# Fitting a minibinder to an archaeal PIN domain

A surface that mixes nonpolar and charged side chains poses two problems at once. A binder must cover the nonpolar ones closely enough to exclude water, yet avoid burying a charge without a partner. The site studied here, on a PIN domain-containing protein from the DPANN group, was such a surface, built mostly of helices with a short stretch of loop. Nothing was tested at the bench: all structures and binding effects came from computation.

Target sequence: MSEGRYFYDTNAICEILKGNPAYKERSKAGGSTTLFNLAELNYSLKRQGKERADEQTTDYASCLVDVTVADVLEAMSLRVMRRAFSVPDAIGYVVAKRLGLKFLTGDKEFQGMDNVEFVK

Starting 70-residue minibinder: NEALEEAKKEAEGMNMKELQSLIQELLVRIFVLEHMEPEEEEKEEVEEAIDDAIELAKFVARLYLEKEAQ

Structure prediction before any mutation:
Amino acid sequence: MSEGRYFYDTNAICEILKGNPAYKERSKAGGSTTLFNLAELNYSLKRQGKERADEQTTDYASCLVDVTVADVLEAMSLRVMRRAFSVPDAIGYVVAKRLGLKFLTGDKEFQGMDNVEFVK
Amino acid sequence: NEALEEAKKEAEGMNMKELQSLIQELLVRIFVLEHMEPEEEEKEEVEEAIDDAIELAKFVARLYLEKEAQ
């Protein structure tokens, strides 16, 4: 079943959509994401000219989890300390920890952090 | 930063719905700013705007949670 369920950051979703073999089993394991990650994904796909950007984005709607005001406070505090983190990443990291999900990312800024699975 | 302190003072007079809307608006503003590609001479100004919006979002979120607990 869903051992080591994940939180998918935007980069992870992009790698899954590309068919990167490193993400194959992690995609099957299942996961969650936020509206902020989907906004970033949709923007990125549209800048790339992907005709199926809306469809690919909405395919992940079943993975959405809510963000609380408490999550926002914690994420903004984190963002102040870690200037390299985008807001979607800071929120995602906080939400992943709250829900007991492993934060899945290819962004090396997260490498070595608690509760992160870094995949290049 | 006088504009940031004025915004904080204004937020103290807001109700819960207004605070929640402001949080959402600030997150959108930060998102947009983070995805800009400013010219070199504008880069510092954009970074300062991001910092201010983050600080205000943090303040407003804390204020919301304090009011919720009452």

The binder met the site mainly through its second and third helices. Each trial made one or more swaps in the best design so far, called the template, and was compared with it. All swapped residues belonged to the binder.

## Trial 1: p.Ile30Val/p.Glu34Gln/p.Lys58Arg

In helix 2, Ile30 rested on target Val87, while Glu34 formed a salt bridge with target Arg79, lay against Ser86 and Val87, and hydrogen-bonded to the Val87 backbone. Lys58, in helix 3, touched target Met76 and Ser77.

The variant was expected to be a much weaker binder and could not be placed reliably. Glutamine keeps glutamate's shape but not its charge, a plausible cause, although the other swaps may have contributed.

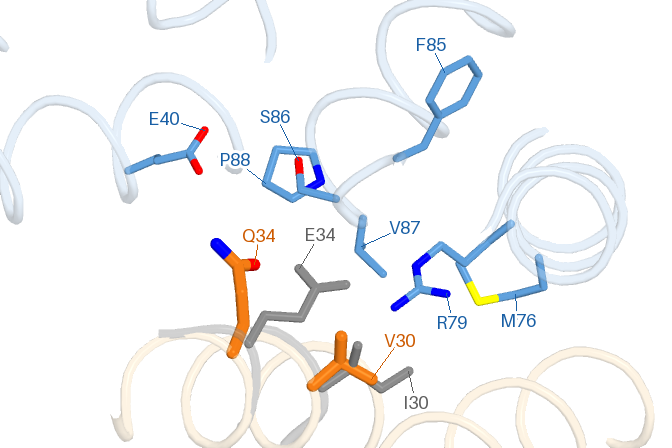
Swaps p.Glu34Gln and p.Ile30Val overlaid on the template's pose near target Arg79, Ser86 and Val87, with old side chains gray, new ones orange and target residues blue. Dashes in these pictures mark polar contacts in a single prediction; the description keeps to bonds found in a majority of the models.

## Trial 2: p.Leu27Tyr/p.Ile50Arg/p.Ala61Arg

Leu27 sat among target Phe36, Val72 and Met76. In helix 3, Ile50 only grazed target Arg79, and Ala61 faced target Leu73.

These swaps were predicted to destabilize the complex severely, leaving no dependable arrangement. Tyrosine and arginine may have brought too much bulk and polarity to nonpolar contacts, and Arg50 may have repelled target Arg79.

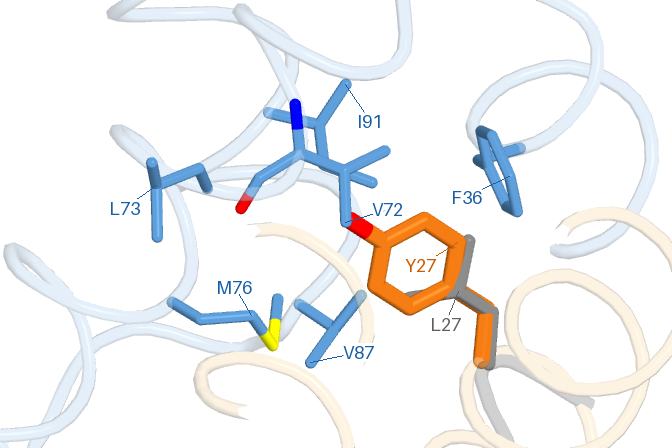
Swap p.Leu27Tyr overlaid on the template's pose, with target Phe36, Val72 and Met76.

## Trial 3: p.Glu34Asp/p.Arg62Met/p.Leu65Met

Glu34 paired with target Arg79. Late in helix 3, Arg62 leaned on target Leu73, and Leu65 covered target Val69, Ala70 and Leu73.

A large predicted loss followed, with the binder's position uncertain. Aspartate keeps the charge but is one methylene shorter, so it may not have reached both arginine and backbone. The methionines' share was unknown.

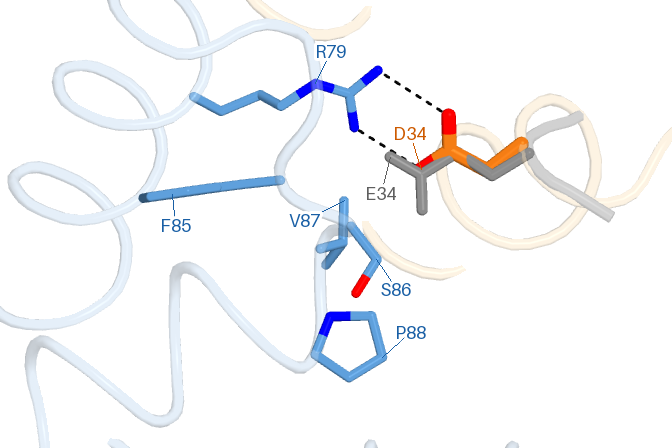
Swap p.Glu34Asp beside target Arg79, Ser86 and Val87.

## Trial 4: p.Ala57Leu

The small methyl group of Ala57, in helix 3, touched target Met76.

With leucine there, the design was expected to be a far weaker binder. Leu57 reached target Val72 as well as Met76, and binder Lys58 picked up target Leu73. However, binder Ile23 lost target Val72, and binder Leu27 lost target Met76. The larger side chain seemed to displace its neighbors, though this exchange did not clearly explain so large a drop.

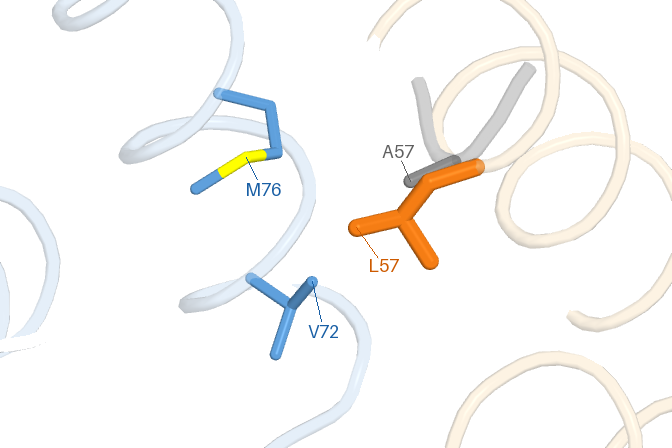
Swap p.Ala57Leu with target Val72 and Met76.

## Trial 5: p.Leu27Met/p.Glu34Val/p.Lys58Arg

Leu27 lay against target Phe36, Val72 and Met76, Glu34 bridged to target Arg79, and Lys58 met target Met76 and Ser77.

The predicted loss was large, and no trustworthy pose emerged. Valine can form neither the salt bridge nor the side-chain hydrogen bond of glutamate, making it the likeliest, but unproven, cause.

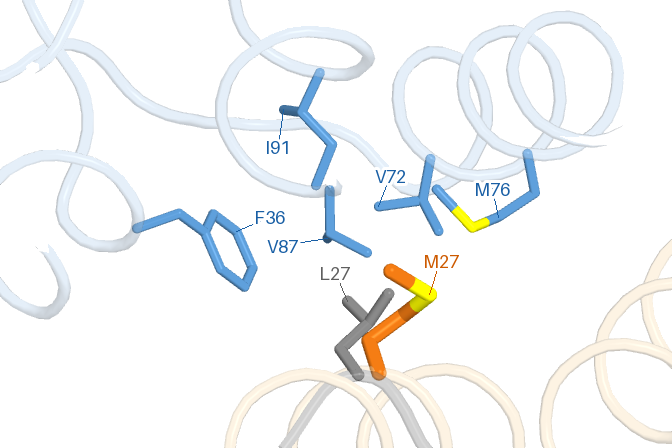
Swap p.Leu27Met among target Phe36, Val72 and Met76.

## Trial 6: p.Ile23Phe/p.Glu37His/p.Ala61Gln

Ile23, in helix 2, touched target Val69 and Val72. Glu37, in the following loop, paired with target Arg47, and Ala61 adjoined target Leu73.

The combination was predicted to destabilize the complex greatly, and its geometry was unresolved. A rigid ring and a polar amide may have fitted poorly against the aliphatic patch, while histidine gave up the negative charge.

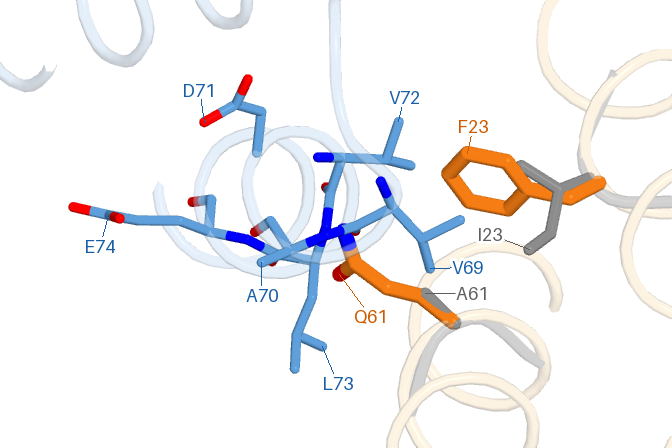
Swaps p.Ile23Phe and p.Ala61Gln overlaid on the template's pose near target Val69, Val72 and Leu73.

## Trial 7: p.Ile23Ser/p.Glu37Ala/p.Asp51Ser

Ile23 covered target Val69 and Val72, while Glu37 and Asp51 formed salt bridges with target Arg47 and Arg83, respectively.

A much weaker binder was expected, with no settled placement. The short replacements removed nonpolar cover and negative charge together, so the costs could not be separated.

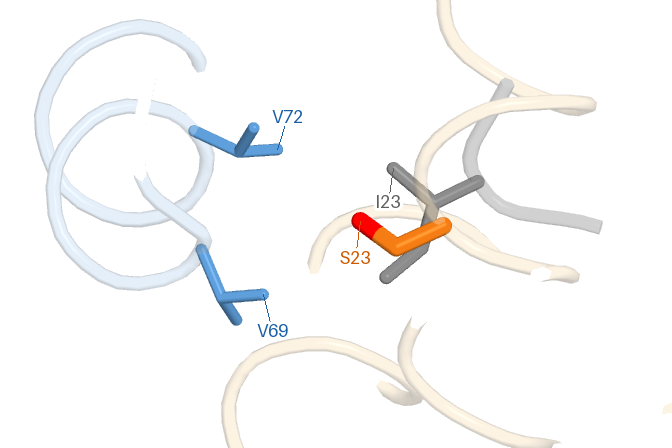
Swap p.Ile23Ser with target Val69 and Val72.

## Trial 8: p.Lys58Met

Lys58 lay along target Met76 and Ser77 without forming a salt bridge.

This swap was predicted to stabilize the complex. Met58 kept both contacts and added target Leu73 and Val80. Methionine resembles lysine in length and flexibility but is uncharged, so it probably settled into this nonpolar patch without the cost of stripping water from an ammonium group. The Met58 design became the template.

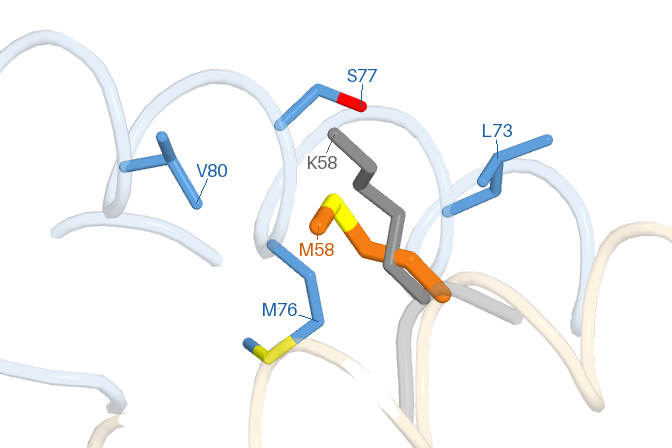
Swap p.Lys58Met among target Leu73, Met76, Ser77 and Val80.

## Trial 9: p.Phe31His/p.Glu34Leu/p.Ile54Arg

Phe31, in helix 2, rested on target Ala39, Glu40 and Pro88. Glu34 engaged target Arg79, and Ile54, in helix 3, touched target Met76 and Arg79.

The result was a steep predicted loss and no credible pose. Removing an acid and adding an arginine near target Arg79 plausibly turned attraction into repulsion, while histidine offered a smaller, more polar ring.

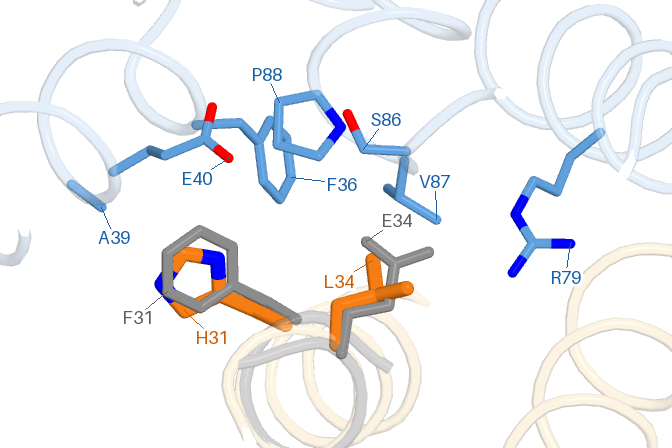
Swaps p.Glu34Leu and p.Phe31His overlaid on the template's pose near target Ala39, Glu40, Arg79 and Val87.

## Trial 10: p.Ile50Leu/p.Ile54Phe/p.Tyr64Ile

Ile50 skimmed target Arg79, Ile54 lay between target Met76 and Arg79, and Tyr64 rested on target Val69.

This variant was expected to be a far weaker binder, and its position remained doubtful. All the replacements were nonpolar, which suggested a problem of shape, perhaps crowding by Phe54 or the shorter reach of Ile64.

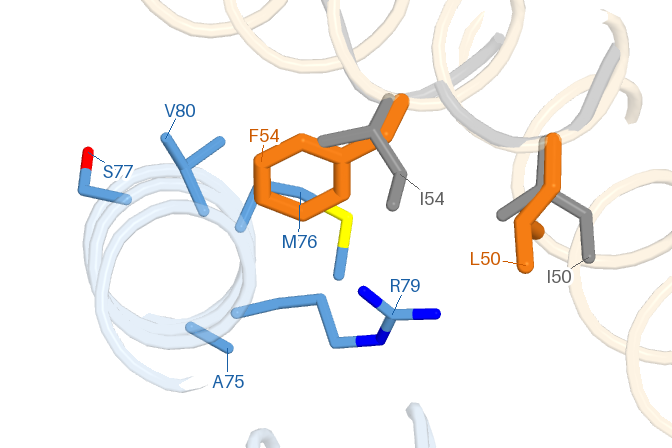
Swaps p.Ile54Phe and p.Ile50Leu overlaid on the template's pose near target Met76, Arg79 and Val80.

## Trial 11: p.Gln20Met

Gln20, in helix 2, had no consistent contact with the target.

Predicted binding was essentially unchanged. Met20 reached target Val69, but binder Ile23, Tyr64 and Leu65 already touched that residue, perhaps leaving little surface to bury. The template kept Gln20.

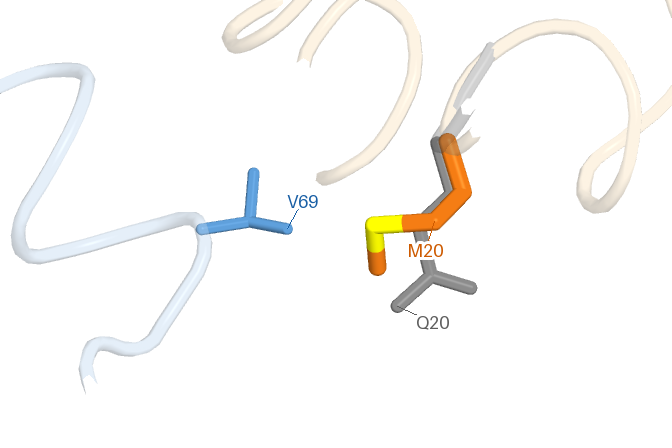
Swap p.Gln20Met beside target Val69.

## Trial 12: p.Ile23Asn/p.Ile30Glu/p.Ile54Leu

Ile23 touched target Val69 and Val72, Ile30 target Val87, and Ile54 target Met76 and Arg79.

Replacing them was predicted to destabilize the complex sharply, and no reliable structure resulted. An amide and a carboxylate facing valines would lose water without finding polar partners, probably a greater cost than exchanging isoleucine for leucine.

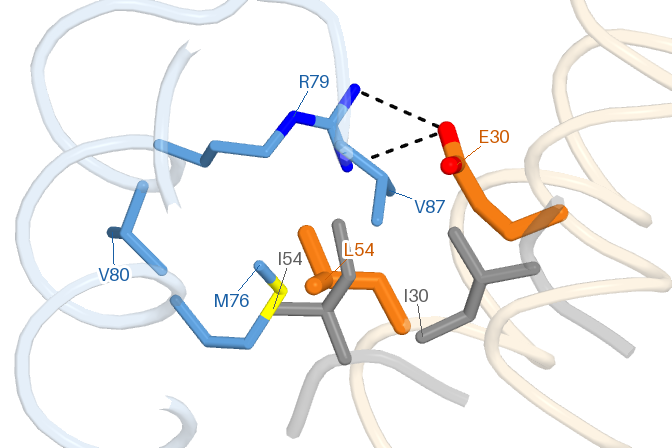
Swaps p.Ile54Leu and p.Ile30Glu with target Met76, Arg79 and Val87.

## Trial 13: p.Glu34Arg

Glu34 linked target Arg79 to the loop residue Ser86 and the backbone of Val87.

Reversing its charge alone brought a large predicted loss, with no convincing placement. Arginine would repel target Arg79 and cannot accept a hydrogen bond as a carboxylate does. Together with the earlier variants at this position, the result suggested a need for both negative charge and glutamate's length.

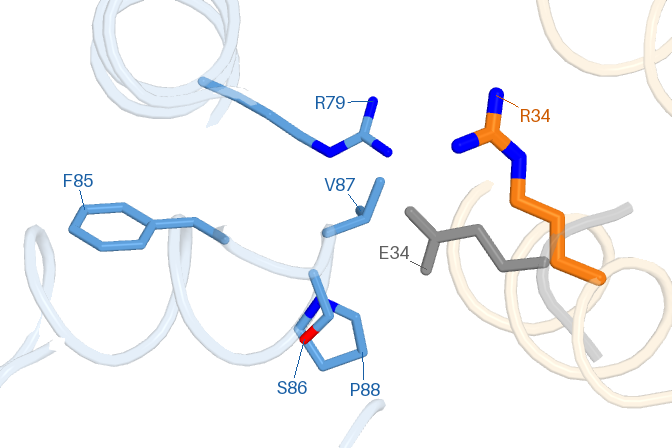
Swap p.Glu34Arg near target Arg79, Ser86 and Val87.

## Trial 14: p.Phe31Tyr/p.Glu34Gln/p.Ile50Ser

Phe31 contacted target Ala39, Glu40 and Pro88. Glu34 paired with target Arg79, which Ile50 brushed.

The design was expected to be a much weaker binder and found no secure pose. Loss of the Glu34 charge was again a reasonable explanation, so the trial revealed little about Tyr31 or Ser50.

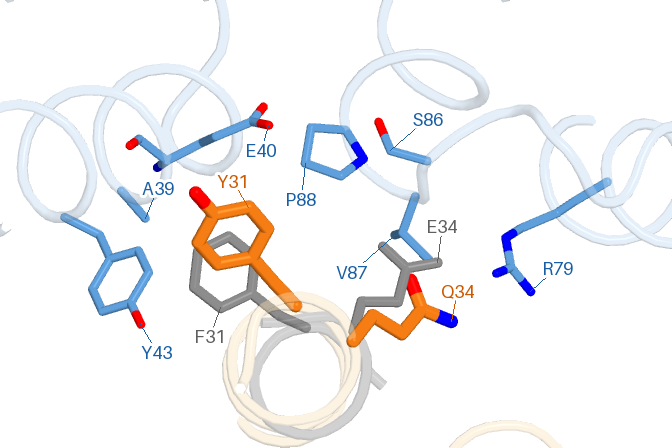
Swaps p.Phe31Tyr and p.Glu34Gln with target Ala39, Glu40, Arg79 and Val87.

## Trial 15: p.Phe31Gly/p.Ile54Gly/p.Ala61Gly

Phe31 lay on target Ala39, Glu40 and Pro88, Ile54 on target Met76 and Arg79, and Ala61 on target Leu73.

The predicted loss was severe, and the complex was poorly defined. Glycine removes the side chain and makes a helix less favorable, so both packing and fold may have suffered.

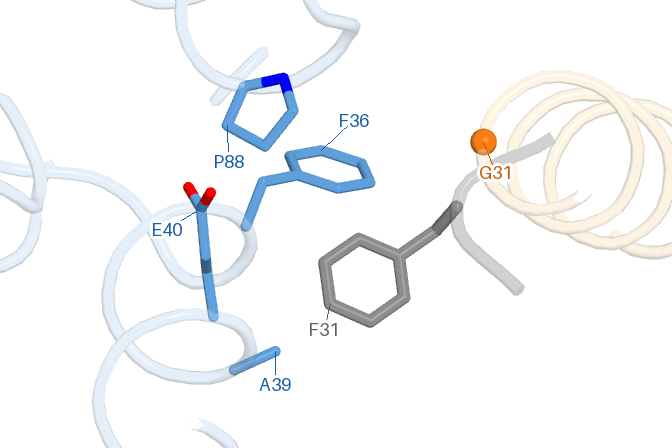
Swap p.Phe31Gly with target Phe36, Ala39, Glu40 and Pro88.

## Trial 16: p.Gln20Met/p.Ala57Leu/p.Phe59His

Ala57 touched target Met76. Neither Gln20 nor Phe59, in helix 3, made a lasting contact with the target.

This design was expected to be a stronger binder. Met20 met target Val69, Leu57 reached target Val72 and Met76, and His59 stayed clear of the interface. As in trial 4, binder Ile23 and Leu27 lost target Val72 and Met76, respectively.

Leu57 thus made the same contacts in designs with opposite outcomes. Its new company, Met58, Met20 and His59, may have mattered, but the contacts did not show how. All three swaps entered the template.

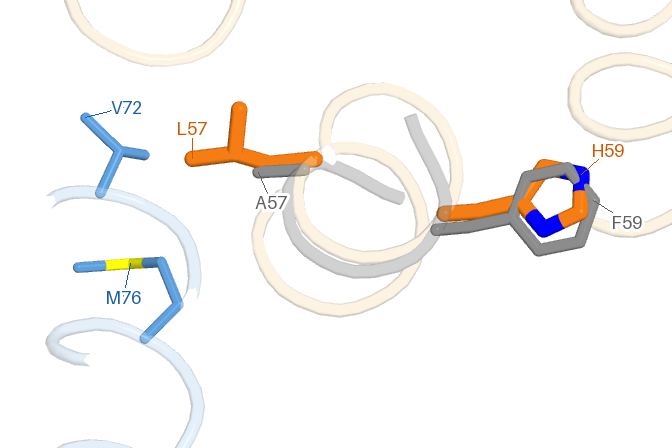
Swaps p.Ala57Leu and p.Phe59His, with target Val72 and Met76.

## Trial 17: p.Glu37Leu

From its loop, Glu37 formed a salt bridge with target Arg47.

The swap was predicted to leave the complex about as stable as before. Leu37 made only glancing contact with target Arg47. The bridge probably contributed little, as is common where water competes for both charges. The template retained Glu37.

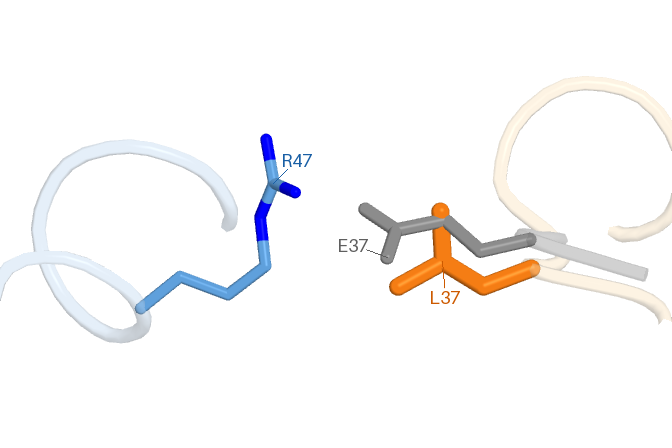
Swap p.Glu37Leu beside target Arg47.

## Trial 18: p.Val28Ala/p.Ile30Leu/p.Glu45Ala

Ile30 rested on target Val87. Val28, in helix 2, and Glu45, in helix 3, had no regular target partners.

Together the swaps gave a predicted gain. Leu30 kept target Val87 and neither alanine engaged the target, while binder Phe31 lost target Pro88. These contacts did not explain the gain. Alanine and leucine favor helices more than β-branched valine and isoleucine do, so a steadier binder was one possibility. All three swaps were carried forward.

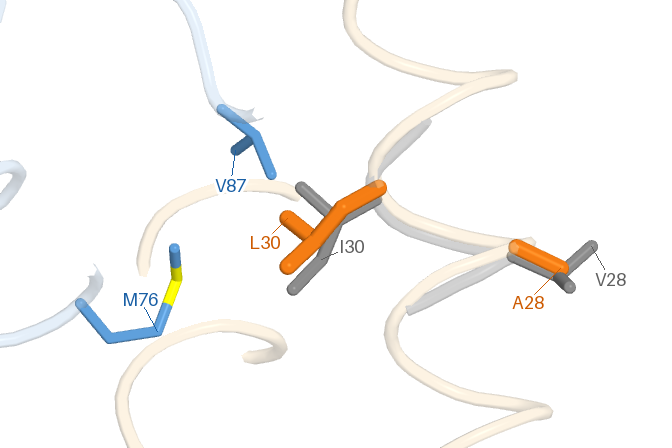
Swaps p.Ile30Leu and p.Val28Ala, with target Met76 and Val87.

## Trial 19: p.Ala61Ile/p.Arg62Tyr/p.Leu65Phe

Ala61 and Arg62 both touched target Leu73, and Leu65 now covered target Val69 and Ala70.

The swaps were predicted to destabilize the complex heavily, leaving the binder without a dependable position. A branched side chain and two rings on neighboring helical turns may have overfilled the space. The template stood.

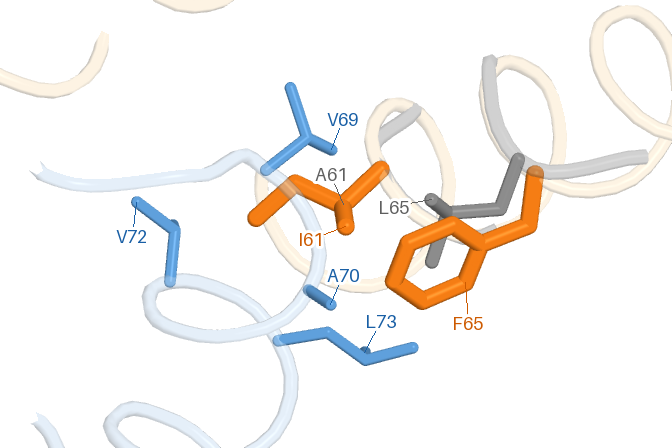
Swaps p.Leu65Phe and p.Ala61Ile overlaid on the template's pose near target Val69, Ala70 and Leu73.

## The resulting design

The best design came from trial 18 and carried p.Gln20Met/p.Val28Ala/p.Ile30Leu/p.Glu45Ala/p.Ala57Leu/p.Lys58Met/p.Phe59His. It was expected to be a far stronger binder than the starting design, and its interface was modelled with confidence.

Final sequence: NEALEEAKKEAEGMNMKELMSLIQELLARLFVLEHMEPEEEEKEAVEEAIDDAIELLMHVARLYLEKEAQ

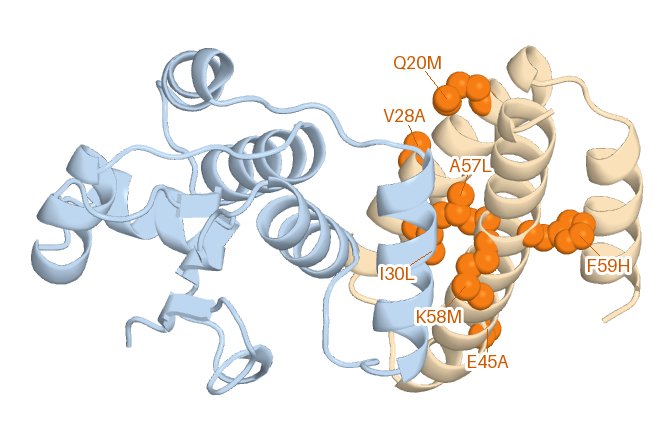
The final complex, with the target pale blue, the binder pale orange and side chains that differ from the start as orange spheres.

## What the target asked of a binder

The predictions favored close-fitting, mostly aliphatic cover over target Val69, Val72, Leu73, Met76 and Val80, supplied by binder Ile23, Leu27, Ile54, Leu57, Met58, Ala61 and Leu65, with Met20, Arg62 and Tyr64 alongside. Flexible, uncharged Met58 was the only swap to give a predicted gain by itself, whereas the value of Leu57 depended on its context. Binder Leu30 covered target Val87, Phe31 laid its ring on target Ala39 and Glu40, and His35 hydrogen-bonded to target Glu40.

Among the charges, the predictions favored keeping binder Glu34 against target Arg79 and the Val87 backbone. Every design that replaced it suffered a large predicted loss, although only arginine was tried alone. Binder Glu47 and Asp51 paired with target Arg83 but were not tested singly, and the bridge from binder Glu37 appeared dispensable.

The predictions disfavored positive charge near target Arg79, polar groups facing the nonpolar patch, glycine in the contact helices, and extra bulk at binder positions 23, 27, 54, 61 and 65. Most of these cautions came from combined swaps, so they applied more firmly to the combinations than to any one residue.